The surface covered by the starting nanobody on this Peptidase C39-like domain-containing protein from Bacillota combines strands that offer hydrophobic side chains and backbone hydrogen bonds with a loop bearing neighboring glutamates. All structures and outcomes described here are computed predictions, and none has been measured.

Target sequence: MRNVIDVPYLDQSVRYPTGCESVSAVMLLRYLGYEMSVDEFIEQYLDRQEFELREGELYGPDPTKYFCGSPYDEESFGCYAPVITQALKKAIGEMYEVLDLTGTEIKTLQTEYIDKGMPVILWACINMREPITGPQWKLKNSGEVFTWISNEHCMLLIGYDEEGYYFNDPYENNGVIRYPKEIVEDRYKAQHMQAVAVKKK

Starting binder sequence: EVQLVESGGGVVQPGGSLRLSCAASGFTISDYSMSWVRQAPGKGPEWVSSISKKRIPILYADSVKGRFTISRDNSKNTLYLQMNSLRPEDTALYYCAKENMGYPIFDYSSQGTLVTVSS

The predicted pose of the binder on its target:
């Protein structure tokens, strides 16, 4: 038995090597009826900052405040749920509410959002590969060390069945793909239990 | 077909040195960012070092700074990791990786090369 929301698919591989969050957000916007391109979303709404080298040490942005680098650049990193939340708030009209669901158990995402026809932007890992601790950089405004968890990925959760969760996965034309529930839950936790949804007010 | 073959691991005493090699085929290493990743017994994989073709030149994990040096030889299509002043904590299976999205993706058909640092 299968409960899968029909969301138009977008692939990231041609133009957006590190843009999984933005492509996933645009897939959600298109589901809601917005005709926005990924370029428009990035250029108009995505807050981002570049890295810089200070006396041989790498300084970079806080991924809760900025996309770290550029989604167009293969050597960039990504961003976290607060950044996508803010970008979506700028992009959508007042009839919708953008929800940062960070910390929400995936079963709750299933029952409170997916069952109600609301896709969820979700952070996990590329092809469910193991997360890798590092690399690190110093935050530009505090000098504190930030550690990235590599293989970070962002997809649109669109459904589930008894054994797995279904996603529109923008990575390398994965399309609509199912991953086992236990693995998804583990990777979601490894990437800080980050999720974003949009619902009608 | 992209292939990465690691070599140069072995058993050394604390304070010793090893040089790891990663021979690449199916692509030109100078066109990509390349990384070393390690996995100690019973632990998750951990990034060690990267060498970039672009804006982020050479980076090291804090745990290896000053002791490890990443380099590449474009004529041999080979990535290297010079490991000096080795510690028991450096014991791990070491892999090289071709970066795919942001930072290195631990992926590829290699067995890695085992480094054991013990008395």
């Amino acid at each position: 038995m299968r409960n899968v929301i029909d969301v138009p698919y977008l692939d990231q591989s041609v133009r957006y090597p590190t843009g999984c969050e933005s492509v996933s957000a645009v897939m959600l916007l298109r589901y809601l009826g917005y005709e926005m391109s990924v370029d428009e979303f990035i250029e108009q709404y995505l807050d981002r900052q570049e890295f810089e080298l200070r006396e041989g040490e790498l300084y970079g942005p806080d991924p809760t405040k900025y996309f770290c680098g550029s989604p167009y650049d293969e050597e960039s990193f990504g961003c976290y749920a607060p950044v996508i939340t803010q970008a979506l708030k700028k992009a959508i009209g007042e009839m919708y509410e953008v929800l940062d669901l960070t910390g929400t158990e995936i079963k709750t995402l299933q029952t409170e959002y997916i069952d109600k026809g609301m896709p969820v932007i979700l952070w996990a890992c590329i092809n469910m590969r193991e997360p890798i601790t590092g690399p690190q950089w110093k935050l530009k405004n505090s000098g504190e060390v930030f550690t990235w968890i590599s293989n970070e990925h962002c997809m649109l959760l669109i459904g589930y069945d008894e054994e797995g969760y279904y996603f529109n996965d923008p990575y390398e034309n994965n399309g609509v793909i199912r991953y086992p529930k236990e693995i998804v839950e583990d990777r979601y936790k490894a990437q800080h239990m980050q999720a974003v949804a949009v619902k009608k007010k | 077909e992209v292939q990465l073959v690691e070599s140069g691991g072995g058993v050394v005493q604390p304070g010793g040195s090893l040089r790891l090699s990663c021979a690449a085929s199916g692509f030109t290493i100078s066109d990509y960012s390349m990384s070393w990743v390690r996995q100690a017994p019973g632990k998750g994989p951990e990034w060690v070092s990267s060498i970039s073709k672009k804006r982020i030149p050479i980076l090291y994990a804090d745990s290896v700074k000053g002791r490890f040096t990443i380099s590449r030889d474009n004529s041999k299509n080979t990535l290297y990791l010079q490991m000096n002043s080795l510690r028991p904590e450096d014991t791990a299976l070491y892999y090289c990786a071709k970066e795919n999205m942001g930072y290195p993706i631990f992926d590829y058909s290699s067995q890695g090369t085992l480094v054991t640092v013990s008395s």

Numbering is sequential along each chain, not by an antibody scheme. At the start, binder framework residues V37, P45 and W47 lie along target I132 to P135. Binder S33 and K53 meet target E75 and E74, respectively, while the third binding loop, CDR3, touches target residues including P17, R129 and I132.

## Y103V

Q: What happens when Y103V shrinks an aromatic side chain in the binder's CDR3?

A: The candidate ranks about level with the start, which is retained. The tyrosine only grazes target F77, whereas valine rests against target I126 and N151. The new packing brings no predicted advantage.

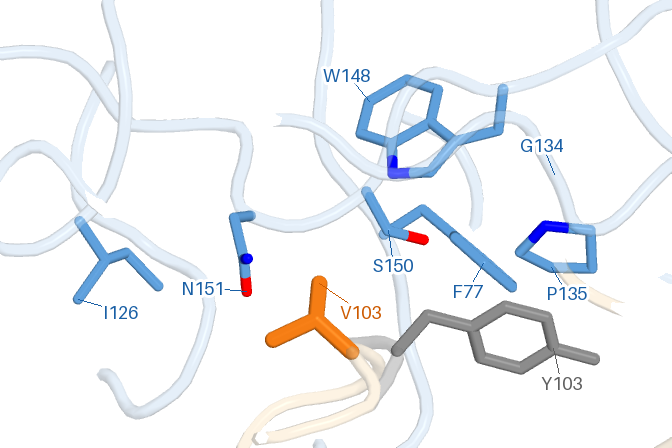
Y103V, with the old side chain in gray, the new one in orange, and target residues including F77, I126 and N151 in blue. Throughout, dashed lines are the polar contacts of just the one model drawn; some don't hold up in repeat predictions, and the text doesn't count them.

## S33V + P57N

Q: How does S33V + P57N, spanning CDR1 and CDR2, fare?

A: It is disfavored by the calculation and dropped. Valine touches target E75 but cannot make serine's hydrogen bond to it, and asparagine gives up proline's contact with target L53. Either loss could contribute.

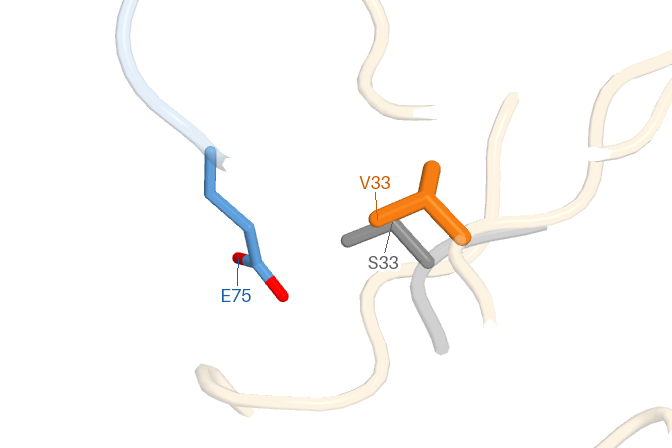
S33V beside target E75.

## S33N

Q: What if S33N keeps that CDR1 position polar?

A: The ranking is essentially unchanged, and serine stays. Asparagine merely brushes target E75, so the serine's hydrogen bond appears dispensable here. Its loss alone probably does not explain the previous result.

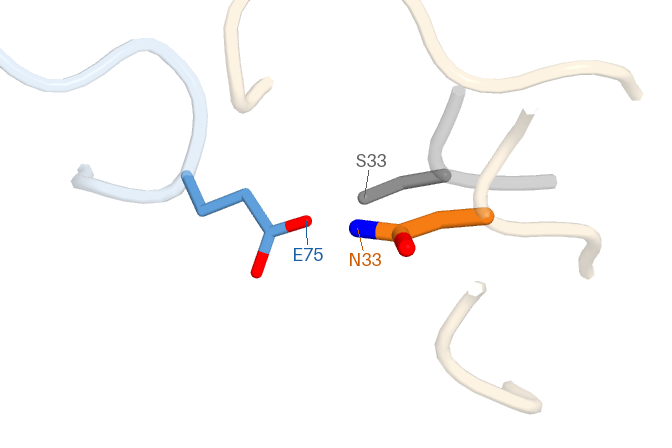
S33N beside target E75.

## L59I + Y103E

Q: What comes of L59I + Y103E, a conservative swap just after CDR2 plus an acid in CDR3?

A: The prediction is a near tie, and neither is kept. Isoleucine contacts target L58 as leucine does. Glutamate trades tyrosine's faint touch on target F77 for packing against target I126 and W148, with hydrogen bonds to W148 and the N151 backbone. Repulsion from nearby target E152 may offset those gains.

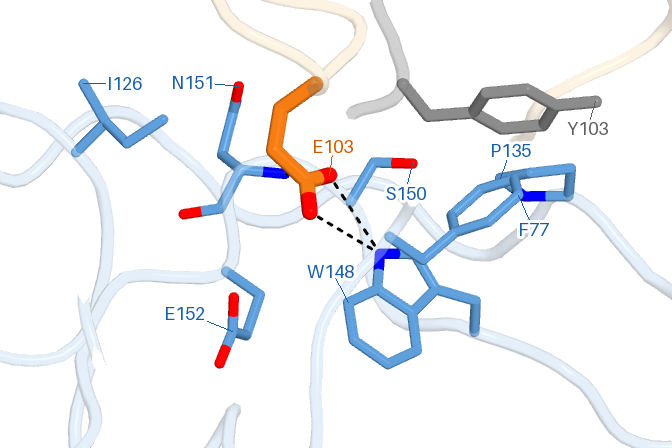
Y103E among target residues including I126, W148, N151 and E152.

## Y103S

Q: Does a small polar side chain, Y103S, make a difference?

A: It ranks much like the start and is not adopted. Serine skims target S150 and N151 instead of F77, exchanging one marginal contact for others.

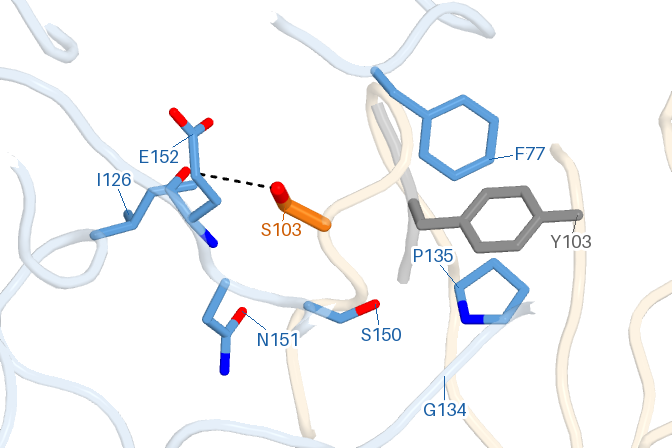
Y103S with target residues including F77, S150 and N151.

## I56D

Q: How does I56D, putting a charge into CDR2, compare?

A: It comes out about even, so isoleucine remains. Neither side chain holds a lasting contact with the target, which may explain the indifference.

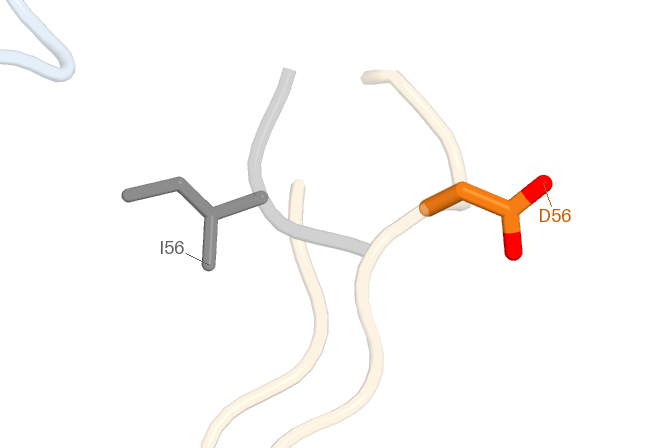
I56D, with the old binder overlaid on the new pose and no target residue near enough to draw.

## M101Y + Y103L

Q: What if M101Y + Y103L moves the aromatic ring along CDR3?

A: The calculation has no clear preference, and the start stands. Methionine touches target P17, while the new tyrosine also reaches target T18, I126 and Y171. Leucine settles against target F77, which the old tyrosine only grazes. The contacts do not explain why this broader packing earns nothing.

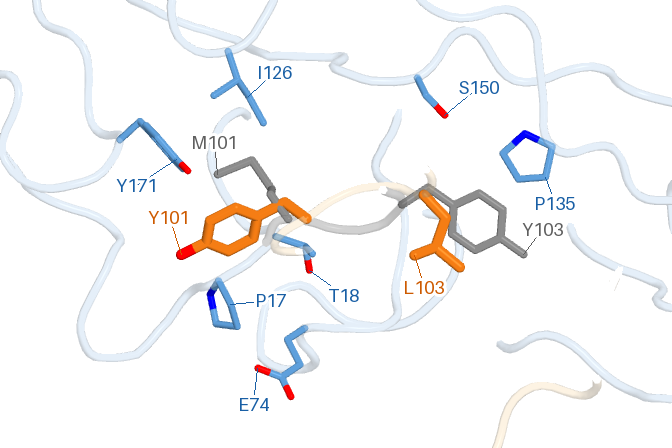
M101Y + Y103L with target residues including P17, T18, I126 and Y171.

## S33N + R55K

Q: What does S33N + R55K do, pairing the asparagine with a different CDR2 base?

A: The rank hardly moves, and both are set aside. Asparagine leans on target E75 without serine's hydrogen bond. At binder position 55, neither arginine nor lysine engages the target steadily.

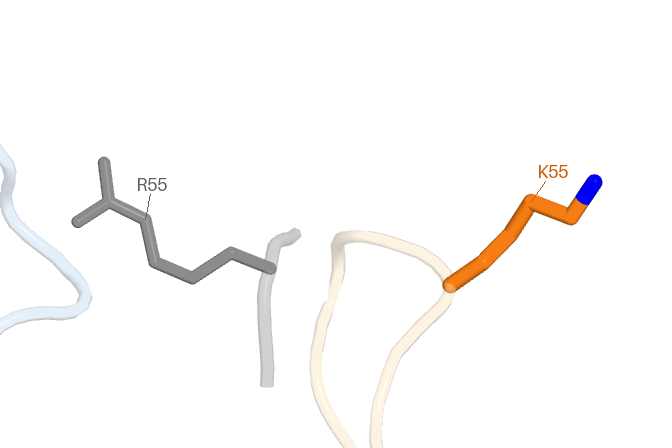
R55K, with the old binder overlaid on the new pose and no target residue near enough to draw.

## F106I

Q: How does F106I, replacing a CDR3 ring with a branched side chain, perform?

A: The candidate ranks higher and becomes the best design so far. Both residues lie against target I132. The smaller isoleucine may fit that hydrophobic spot more comfortably, though the contacts alone do not show why.

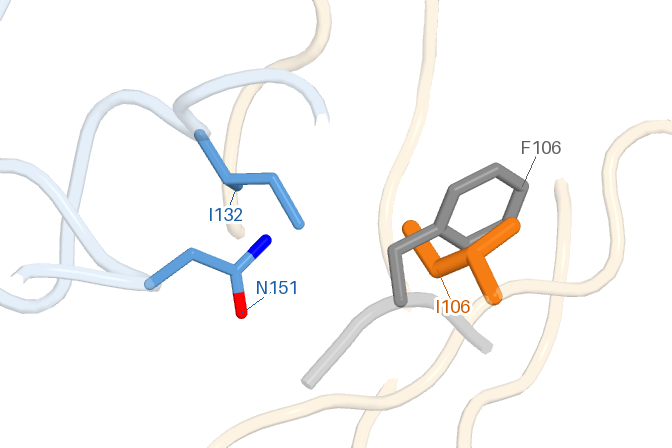
F106I near target I132 and N151.

## D31S + S52R

Q: With I106 in the binder, what follows from D31S + S52R in CDR1 and CDR2?

A: This candidate is expected to be a stronger binder, and both substitutions carry forward. Where S52 scarcely reaches target E75, arginine lies against it and hydrogen-bonds to its backbone. Binder position 31 has no stable contact before or after, and binder D62 loses a backbone hydrogen bond with target Q136. Adding a base and removing an acid plausibly suits this acidic surface, but neither change is tested alone.

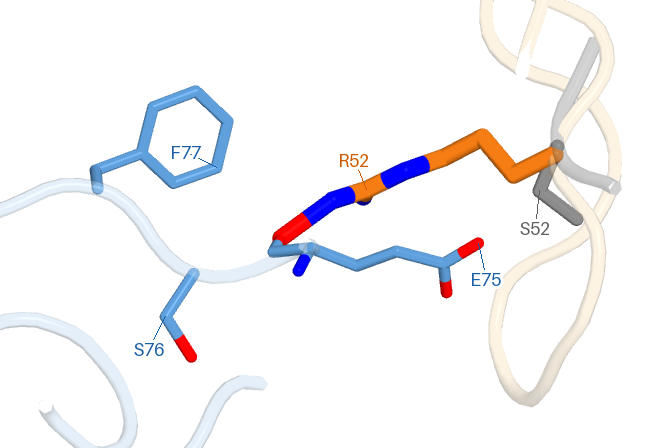
S52R beside target E75, S76 and F77.

## P104I

Q: What happens when P104I then removes the proline from CDR3?

A: It comes out ahead in the prediction and joins the best design so far. Proline contacts target I132 and S150; isoleucine keeps I132 and adds a backbone hydrogen bond with target N151. Unlike proline, it has a backbone NH and more freedom to turn, which may help the loop settle. Elsewhere, binder D62 is no longer near the like charge of target E57, and binder I106 leaves target I132.

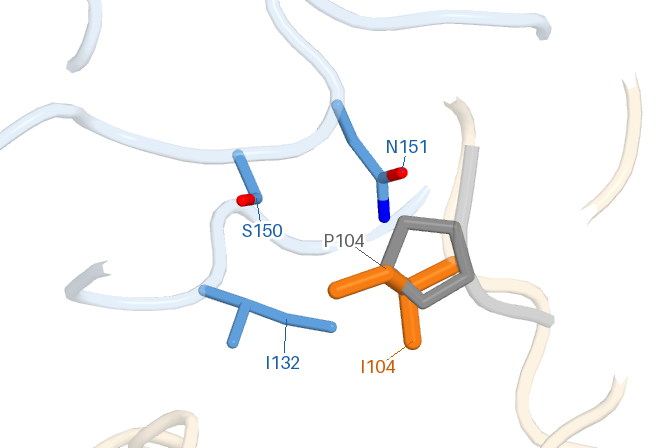
P104I with target I132, S150 and N151.

## R55M + Y103D

Q: How does the updated binder respond to R55M + Y103D, which makes it more negative?

A: The pair ranks lower and is discarded. Both positions have acquired partners since they were last tried. Binder R55 now forms a salt bridge with target E50, and binder Y103 nestles among target I126, N151, H153 and Y171, hydrogen-bonding to H153.

Methionine exchanges the salt bridge for a backbone hydrogen bond with target E75. Aspartate keeps target I126 and N151 and bonds to the latter's backbone, but loses H153 and Y171. Either substitution could be responsible.

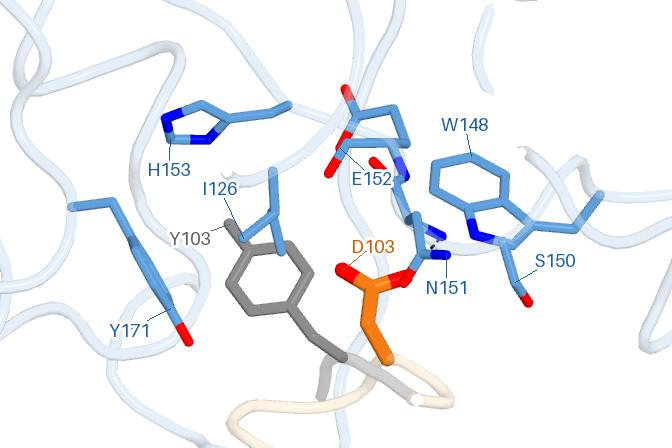
Y103D among target residues including I126, N151, H153 and Y171.

## Y103K

Q: What about a long, positive side chain there, Y103K?

A: The calculation disfavors it, so tyrosine stays. Of the ring's target partners, lysine retains only I126. Binder N100 also loses its hydrogen bonds to target Y171 and E172, although binder I104 and I106 gain contact with target S150 and I132, respectively. Position 103, tolerant in the starting design, seems to become selective once the tyrosine is well seated.

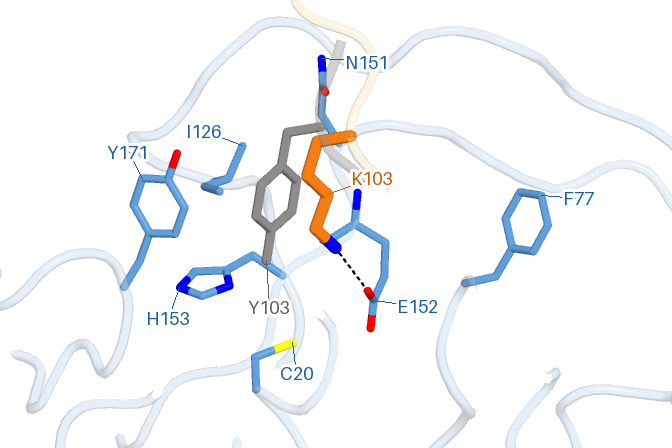
Y103K with target residues including I126, H153 and Y171.

## I106E

Q: Where does I106E, an acid farther along CDR3, land?

A: It comes out behind in the prediction and is not kept. Glutamate rests on target I132, and the backbone hydrogen bond between binder I106 and target R129 disappears. Binder V37 loses target I132, while binder N100 loses its bonds to target Y171 and E172. A charge against this hydrophobic patch may unsettle the surrounding interface.

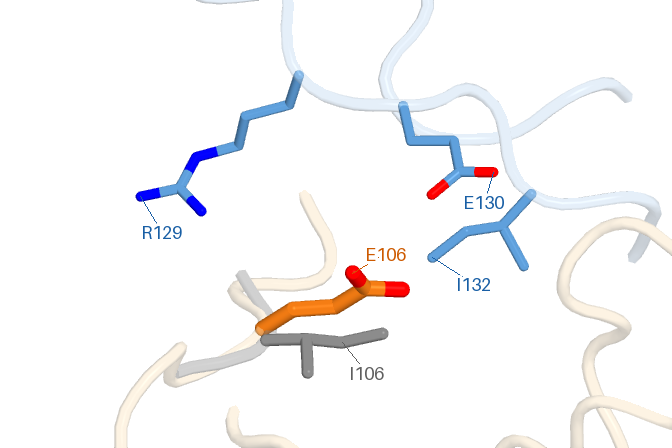
I106E near target R129, E130 and I132.

## R52L + Y103K

Q: What results from R52L + Y103K, combining the lysine with a nonpolar CDR2 substitution?

A: The candidate is expected to be a much weaker binder and is rejected. Binder R52 by now adds a salt bridge to its other contacts with target E75, whereas leucine finds no steady partner. Lysine again keeps only target I126. Binder K54, I56 and N100 lose interactions with target E75, L53 and Y171, respectively, despite new contacts for binder M101, G102 and I106. Since Y103K alone costs less, removing the arginine probably accounts for the extra drop.

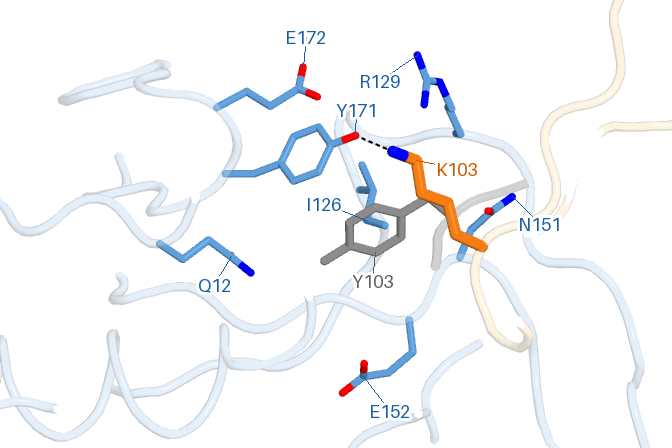
Y103K with target residues including I126, N151, Y171 and E172.

## What the predictions favor

The best design overall carries D31S + S52R + P104I + F106I. It ranks far higher than the start, and its interface is predicted with confidence.

Final binder sequence: EVQLVESGGGVVQPGGSLRLSCAASGFTISSYSMSWVRQAPGKGPEWVSSIRKKRIPILYADSVKGRFTISRDNSKNTLYLQMNSLRPEDTALYYCAKENMGYIIIDYSSQGTLVTVSS

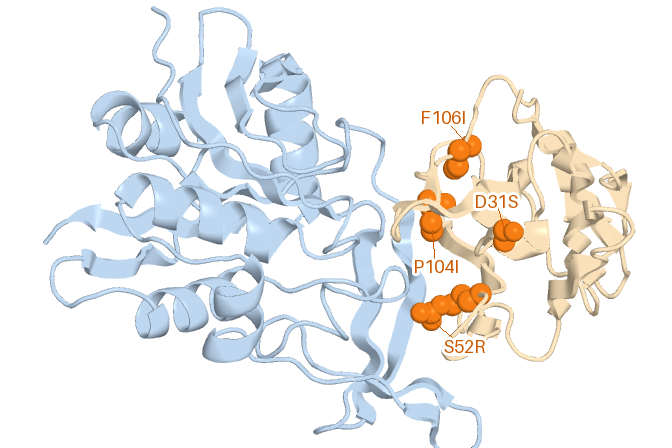
The final complex, with the target in pale blue, the binder in pale orange and the side chains that differ from the start as orange spheres.

The predictions favor a basic CDR2 facing the target's glutamates. The evidence is strongest for binder R52 at target E75, while binder K53 and R55 form modelled salt bridges with target E74 and E50. Binder V37, P45 and W47, never varied, supply packing and backbone pairing around target I132 and T133.

In CDR3, the calculation prefers isoleucine at 104, against target I132 and with a backbone bond to target N151, and isoleucine over phenylalanine or glutamate at 106. In that setting it favors tyrosine at 103, reaching target H153 and Y171. The changes to avoid in this design are a charge at 103 or 106 and loss of the arginine at 52. Extra contacts alone do not ensure a higher rank, and a position that tolerates change in one design may stop doing so as the rest of the binder changes.